The binder covers a mostly helical surface, edged by loop and strand residues, on a HemN C-terminal domain-containing protein from Chloroflexota. It is a 125-residue nanobody that meets this target with all three CDR loops and part of its framework. Every complex described here is a computed model, and every binding outcome is a prediction drawn from those models, not a measurement.

Target sequence: MRAIDDSSVKYAAVLRLLQIWKQLPESDLSRMLRQYYLITDDFREMEDQGLLTMTFVGDEYLINTTTLGRLWLEQYSSEGNSNVI

Starting binder: DVQLVESGGGLVQAGGSLRLSCAASGFTFSSYIMYWGRQAPGKGREWVSGIHGSGSYSAYASSVKGRFTISRDNAKNTLYLQMNNLKPEDTALYYCAKSPGSQSPGYGGDDVDYWGQGTQVTVSS

Modelled complex:
Amino acid sequence: MRAIDDSSVKYAAVLRLLQIWKQLPESDLSRMLRQYYLITDDFREMEDQGLLTMTFVGDEYLINTTTLGRLWLEQYSSEGNSNVI
Amino acid sequence: DVQLVESGGGLVQAGGSLRLSCAASGFTFSSYIMYWGRQAPGKGREWVSGIHGSGSYSAYASSVKGRFTISRDNAKNTLYLQMNNLKPEDTALYYCAKSPGSQSPGYGGDDVDYWGQGTQVTVSS
Repeated sequence: MRAIDDSSVKYAAVLRLLQIWKQLPESDLSRMLRQYYLITDDFREMEDQGLLTMTFVGDEYLINTTTLGRLWLEQYSSEGNSNVI
Repeated sequence: DVQLVESGGGLVQAGGSLRLSCAASGFTFSSYIMYWGRQAPGKGREWVSGIHGSGSYSAYASSVKGRFTISRDNAKNTLYLQMNNLKPEDTALYYCAKSPGSQSPGYGGDDVDYWGQGTQVTVSS
């Protein structure tokens, strides 16, 4: 069982939005999740773990869902953790 | 020249256990997220589990969590699925699959580029 902490809560919030939208600009994710004070390194940390991917298009990163990220969110949610959005 | 070869399937009684293996070749195994998927007769494919290239992170579909364990041995280029407490609804063709990038899979949908032929698991009631 994974312990609940600030990183897990941030990850779940990002992945829930990506479950709905599939792809969002980094700027949109940061604005929609303003309470978590997300910066580019937070998304890179998730990408390094395979939970999402980042694609640079134009002048910003687009953040994309992955199968591993969707499985992670399903597991997180089934462990009784509350929704954070 | 990427090859994924599954083995370890078979017929087992409900409540039993099986361990599936997937031998990988033709790529740097440790650099890629790997998945197990399954397809029951007459049904769509579903993802069962996934594991990070390092082996440090894994996740499971809710239908198998607590019963199945994904693991990898990067020295042997082999992916495993330990399946315990098997149920008739676990009957399916099980296949392993490779992510397309070194931990940066492509946009959208299914983020895999190669999968094996599969190994049949049949769970009798």

Numbering runs sequentially along each chain and follows no antibody scheme. Each variant is built on the current lead, the best design so far, and compared with it. The starting binder is the first lead.

## Variant 1: S104→L

S104→L leaves the binder's predicted hold on the target about as it was. In CDR3, serine only grazes target T53, and leucine finds no steady partner. A larger hydrophobic side chain presumably gains little with no surface to bury itself against. The lead keeps S104.

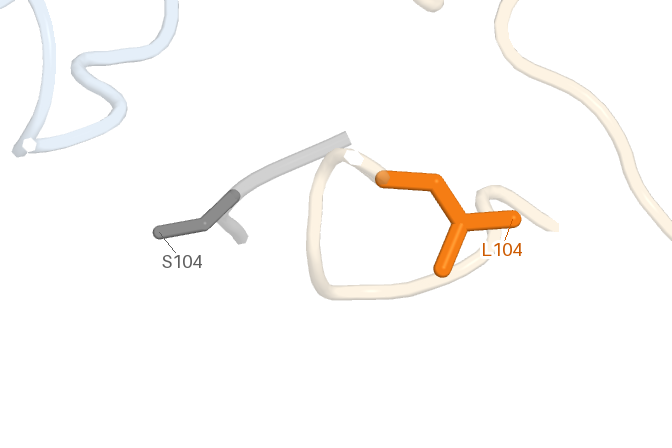
S104→L, with the old binder laid onto the new pose, the old side chain gray and the new one orange; target residues, blue in close-ups, are too distant to be drawn here. In every panel, a dashed line is a polar contact in that particular model; a bond that most other predictions lack is treated as absent in the text.

## Variant 2: S104→N

In the S104→N variant, predicted recognition of the target roughly equals that of the current lead. Asparagine also gives up the faint contact with target T53. With polar and hydrophobic replacements both neutral, this position appears to contribute little, and serine stays.

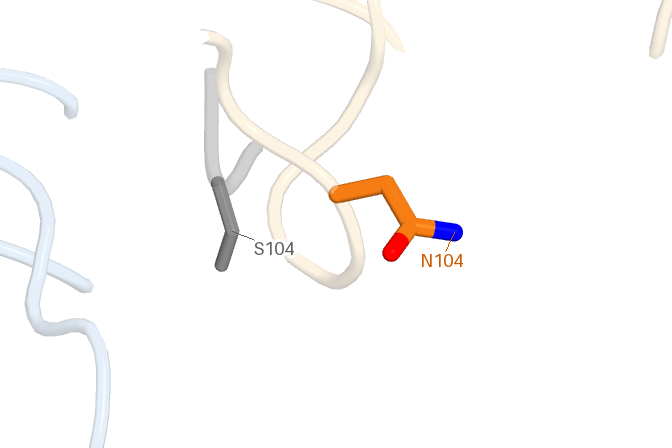
S104→N, with the old binder laid onto the new pose and no target residue near enough to draw.

## Variant 3: Y57→N and D111→S

With Y57→N and D111→S, the binder is predicted to perform like the current lead. In CDR2, tyrosine's packing against target Q49 becomes a hydrogen bond from asparagine to that residue's backbone. In CDR3, aspartate rests against target T66 and T67 and hydrogen-bonds to the side chain and backbone of T67, whereas serine makes no lasting contact. The contacts do not explain why this loss is tolerated. Neither replacement is kept.

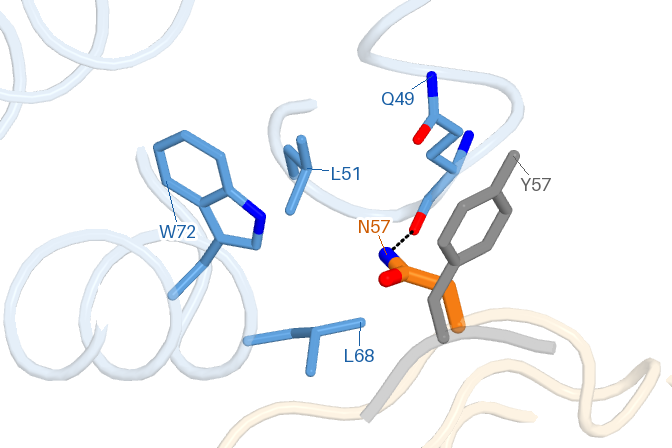
Y57→N beside target Q49, L51, L68 and W72.

## Variant 4: I33→N and G106→P

Together, I33→N and G106→P produce computed binding about equivalent to the current lead's. Isoleucine in CDR1 sits against target G50 and L68, which asparagine only brushes. Proline in CDR3 loses glycine's marginal contact with target T65. The thinner packing has no evident cost in this pairing, though the separate effects are unknown. The lead is unchanged.

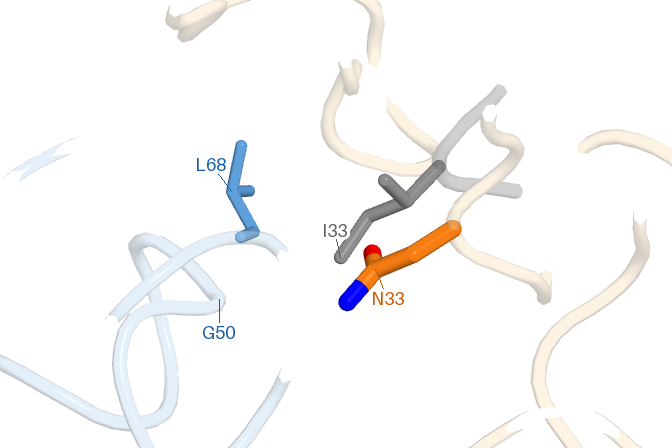
I33→N with target G50 and L68.

## Variant 5: S56→L

S56→L is predicted to stabilize the complex relative to the current lead. Neither serine nor leucine at this CDR2 position steadily touches the target, so direct contacts do not account for the gain. An effect on the loop that carries binder H52 and Y57 toward target D48 and Q49 is one possibility. L56 is carried forward.

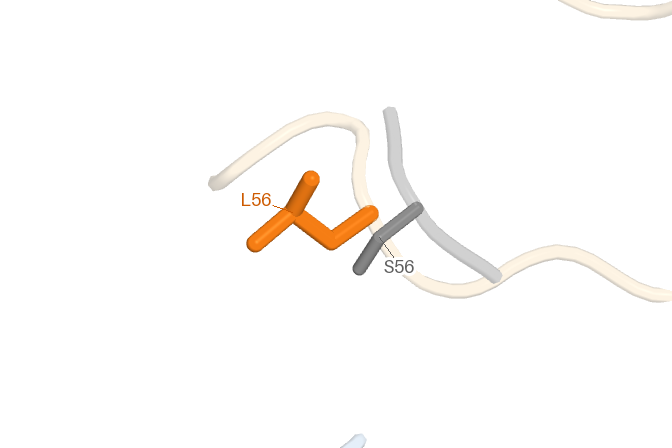
S56→L, with no target residue close enough to draw.

## Variant 6: P100→L and S102→N

P100→L and S102→N leave the modelled hold on the target tighter than the current lead's. Both lie in CDR3. Position 100 has no steady contact before or after, while N102 skims target E47 as well as the T53 that serine skims. Removing proline's backbone constraint may let the loop settle differently, but neither replacement can be credited alone. Both join the lead.

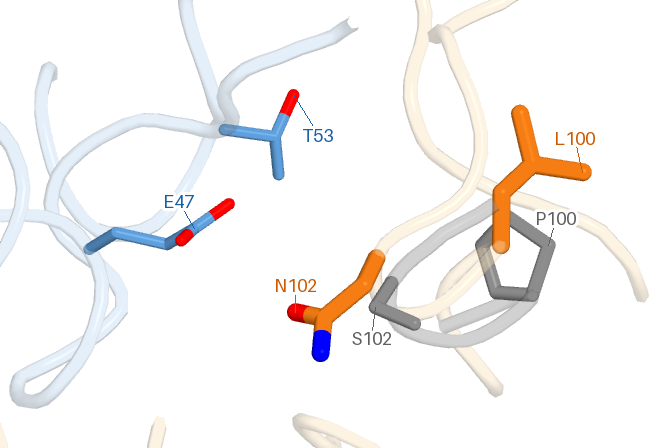
S102→N and P100→L with target E47 and T53.

## Variant 7: Y57→A and G109→N

With Y57→A and G109→N, predicted recognition is far poorer than in the current lead. Alanine still lies against target Q49. In CDR3, however, the hydrogen bond from glycine's backbone to target R70 disappears, and asparagine merely grazes target T67. Binder framework residue S62 also loses its packing and side-chain hydrogen bond with target E74, suggesting a disturbance that spreads across the interface. The pair is discarded.

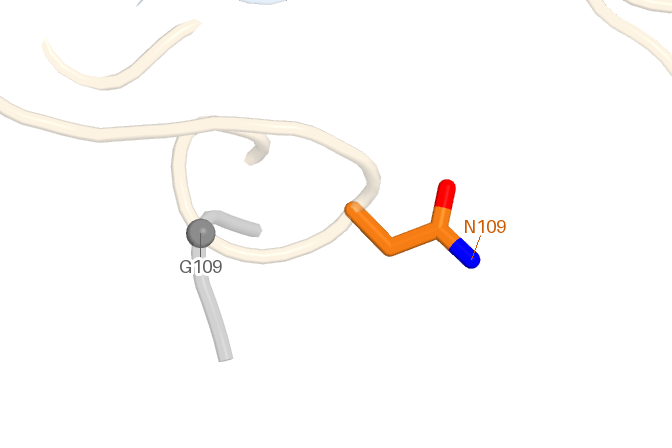
G109→N, with the old binder laid onto the new pose and no target residue within drawing range.

## Variant 8: P105→S

With P105→S, the binder is predicted to outperform the current lead. Proline in CDR3 leans on target N64. Serine instead fits against target T53 and hydrogen-bonds to it and to the backbone of target T65. A small hydroxyl side chain can both donate and accept hydrogen bonds, which probably suits this polar patch better than proline's ring. S105 enters the lead.

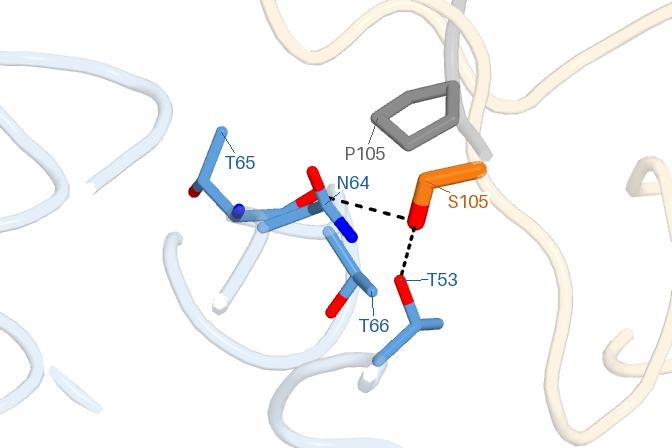
P105→S among target T53, N64, T65 and T66.

## Variant 9: D111→Q

D111→Q produces much looser predicted binding than the current lead shows. The longer, uncharged glutamine keeps none of aspartate's contacts with target T66 and T67. Neighboring binder D110 takes them over, but binder I33 loses target G50 and binder S105 loses target T53. CDR3 seems to shift to put another carboxylate at the site, at a cost elsewhere. D111 stays.

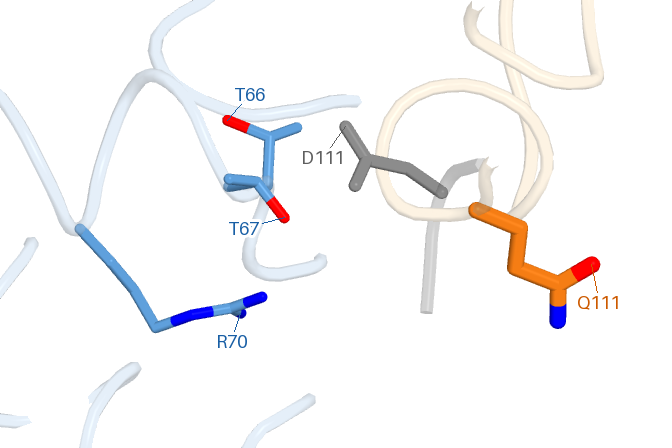
D111→Q with target T66, T67 and R70.

## Variant 10: I33→N

I33→N alone destabilizes the modelled complex relative to the current lead. Packing against target G50 and L68 fades to a light touch, as might be expected of a polar amide on a nonpolar patch. Binder H52 gains packing with target D48, and binder D111 gains a salt bridge with target R70, but binder Q103 and S105 let go of target E47 and T53, respectively. The neutral result in variant 4 involves an earlier lead and a second replacement, so context probably matters. I33 is retained.

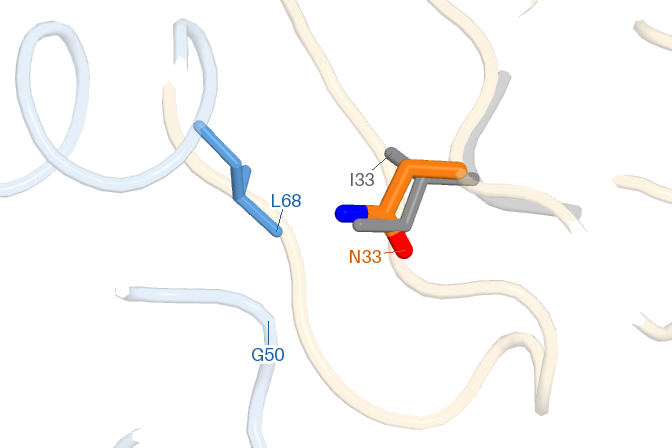
I33→N beside target G50 and L68.

## Variant 11: Y57→M and G109→L

Y57→M and G109→L leave the predicted hold far looser than the current lead's. Methionine preserves packing against target Q49. Leucine reaches target K22, but the backbone hydrogen bond to target R70 is gone, and binder S105 detaches from target T53 and T65. Added bulk at 109 may displace CDR3, although the pairing prevents a firm assignment. Neither is kept.

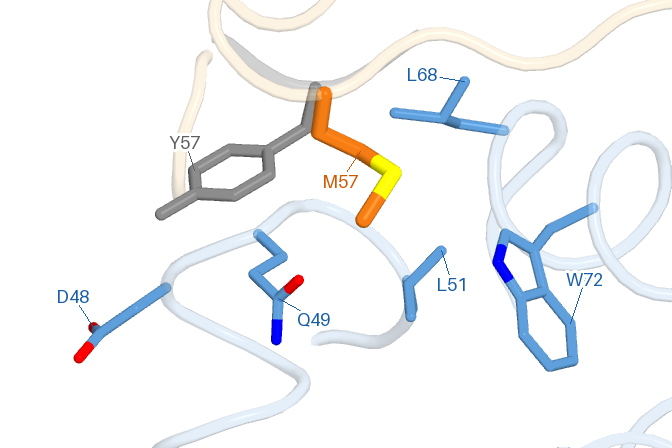
Y57→M with target D48, Q49, L51, L68 and W72.

## Variant 12: I33→Y

In the I33→Y variant, computed recognition is much poorer than in the current lead. Tyrosine keeps contact with target G50 and L68 and adds target T66, yet binder S62 loses its hydrogen bonds and packing with target E74. The large ring may tilt the nanobody, gaining local contact at the framework's expense. The lead keeps isoleucine.

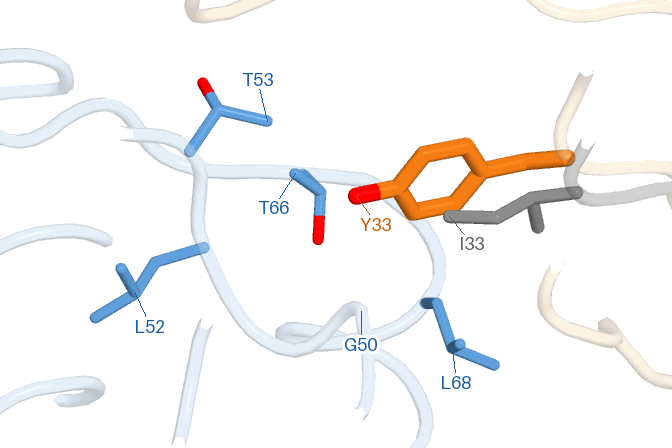
I33→Y among target G50, L52, T53, T66 and L68.

## Variant 13: G106→P and G109→S

With G106→P and G109→S, the binder is predicted to fall well short of the current lead. Position 106, previously without a steady partner, gains a backbone hydrogen bond to target Q23, and S109 preserves the one to target R70. However, binder Q103 leaves target E47 and binder S105 leaves target T53. Keeping the R70 bond is evidently not enough; the loop may need the backbone freedom of one or both glycines. Both stay.

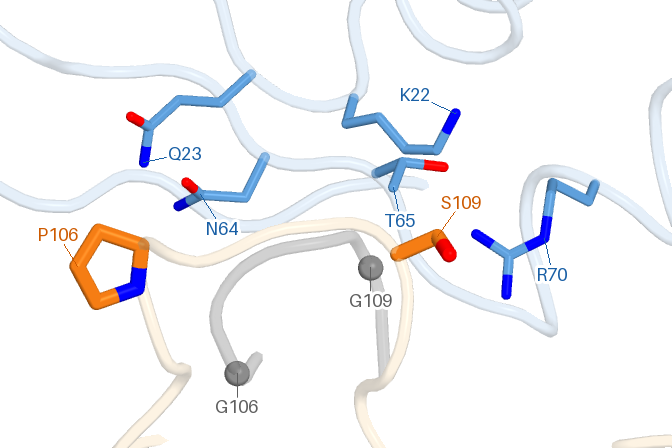
G109→S and G106→P with target K22, Q23, N64, T65 and R70.

## Variant 14: D111→T

Compared with the current lead, D111→T produces far weaker predicted binding. Threonine's hydroxyl does not reproduce aspartate's contacts with target T66 and T67. Binder D110 again steps in, hydrogen-bonding to target T67 and forming a salt bridge with target R70, while binder S105 loses target T53 and T65. As with glutamine, a costly loop rearrangement seems likely. The replacement is dropped.

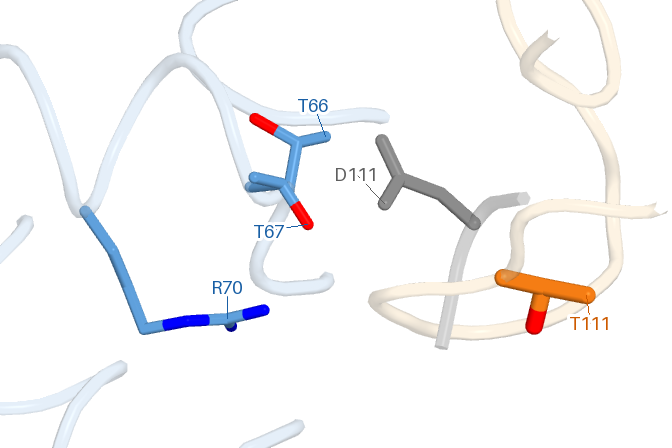
D111→T beside target T66, T67 and R70.

## Variant 15: Y35→M and G109→T

Y35→M with G109→T is predicted to destabilize the complex greatly relative to the current lead. In the lead, Y35 of CDR1 lies against target T67, L68 and L71 and hydrogen-bonds to the L68 backbone, while binder G109 bonds to target R70. The variant cannot be placed reliably on the target, so its contacts are unknown. Methionine lacks tyrosine's ring and hydroxyl, but the lost glycine could also be responsible. The lead stands.

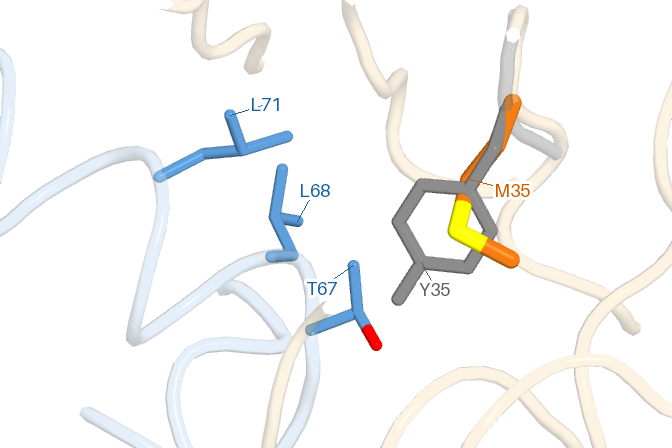
Y35→M, with the variant laid onto the earlier design's pose, near target T67, L68 and L71.

## Variant 16: Y57→N

Y57→N alone leaves the predicted hold looser than the current lead's. As in variant 3, packing against target Q49 gives way to a hydrogen bond with its backbone. Here binder S62 also loses packing with target E74. In this lead, the new bond apparently does not repay the loss of the aromatic surface. Y57 stays.

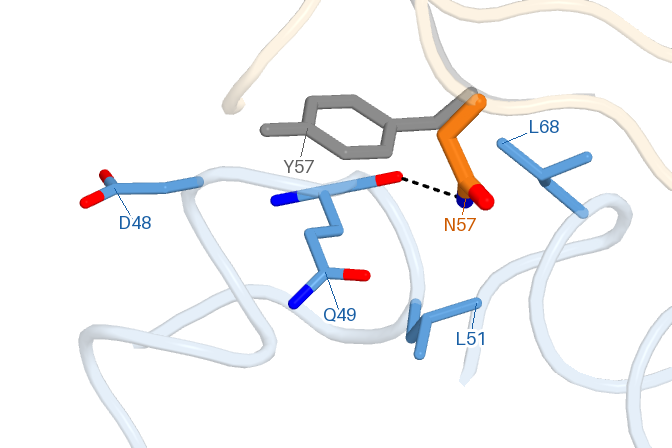
Y57→N with target D48, Q49, L51 and L68.

## The resulting design

Variant 8 is the overall best, combining S56→L, P100→L, S102→N and P105→S. It is predicted to bind far better than the starting binder, and its interface is modelled with confidence.

Final binder: DVQLVESGGGLVQAGGSLRLSCAASGFTFSSYIMYWGRQAPGKGREWVSGIHGSGLYSAYASSVKGRFTISRDNAKNTLYLQMNNLKPEDTALYYCAKSLGNQSSGYGGDDVDYWGQGTQVTVSS

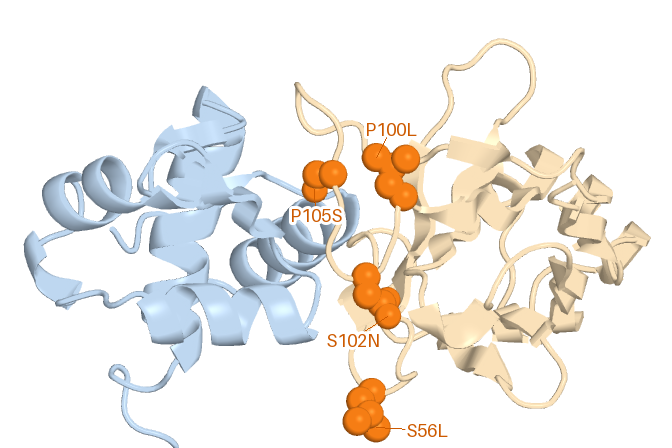
The whole final complex, with the target pale blue, the binder pale orange and side chains that differ from the start as orange spheres.

## What this target wants

The predictions favor a binder that covers target G50, T67, L68 and L71 with a medium aliphatic side chain at 33 and aromatics at 35 and 47. Alongside, binder H52 and Y57 meet target D48 and Q49, and binder A59 fits against target L71 and W72. Framework Y60, S62 and K65 add polar links to target Q75, E74 and E79, respectively. Of these binder positions, only 33 and 57 are tested singly; the others rest mainly on modelled contacts.

In CDR3, the models favor a small hydroxyl side chain at 105 for target T53 and T65, and aspartate at 111 for target T66 and T67, at least once S105 is present. Glycine looks safest at 109, since every variant replacing it fares far worse, though each carries a second change. L56 and the L100/N102 pair are also favored despite little direct contact, while position 104 seems indifferent.

The predictions argue against asparagine or a bulky ring at 33, asparagine at 57, and glutamine or threonine at 111 in the final design. They also discourage gaining a local contact at the expense of binder S105 on target T53 or binder S62 on target E74, losses that recur among the variants predicted to bind more weakly.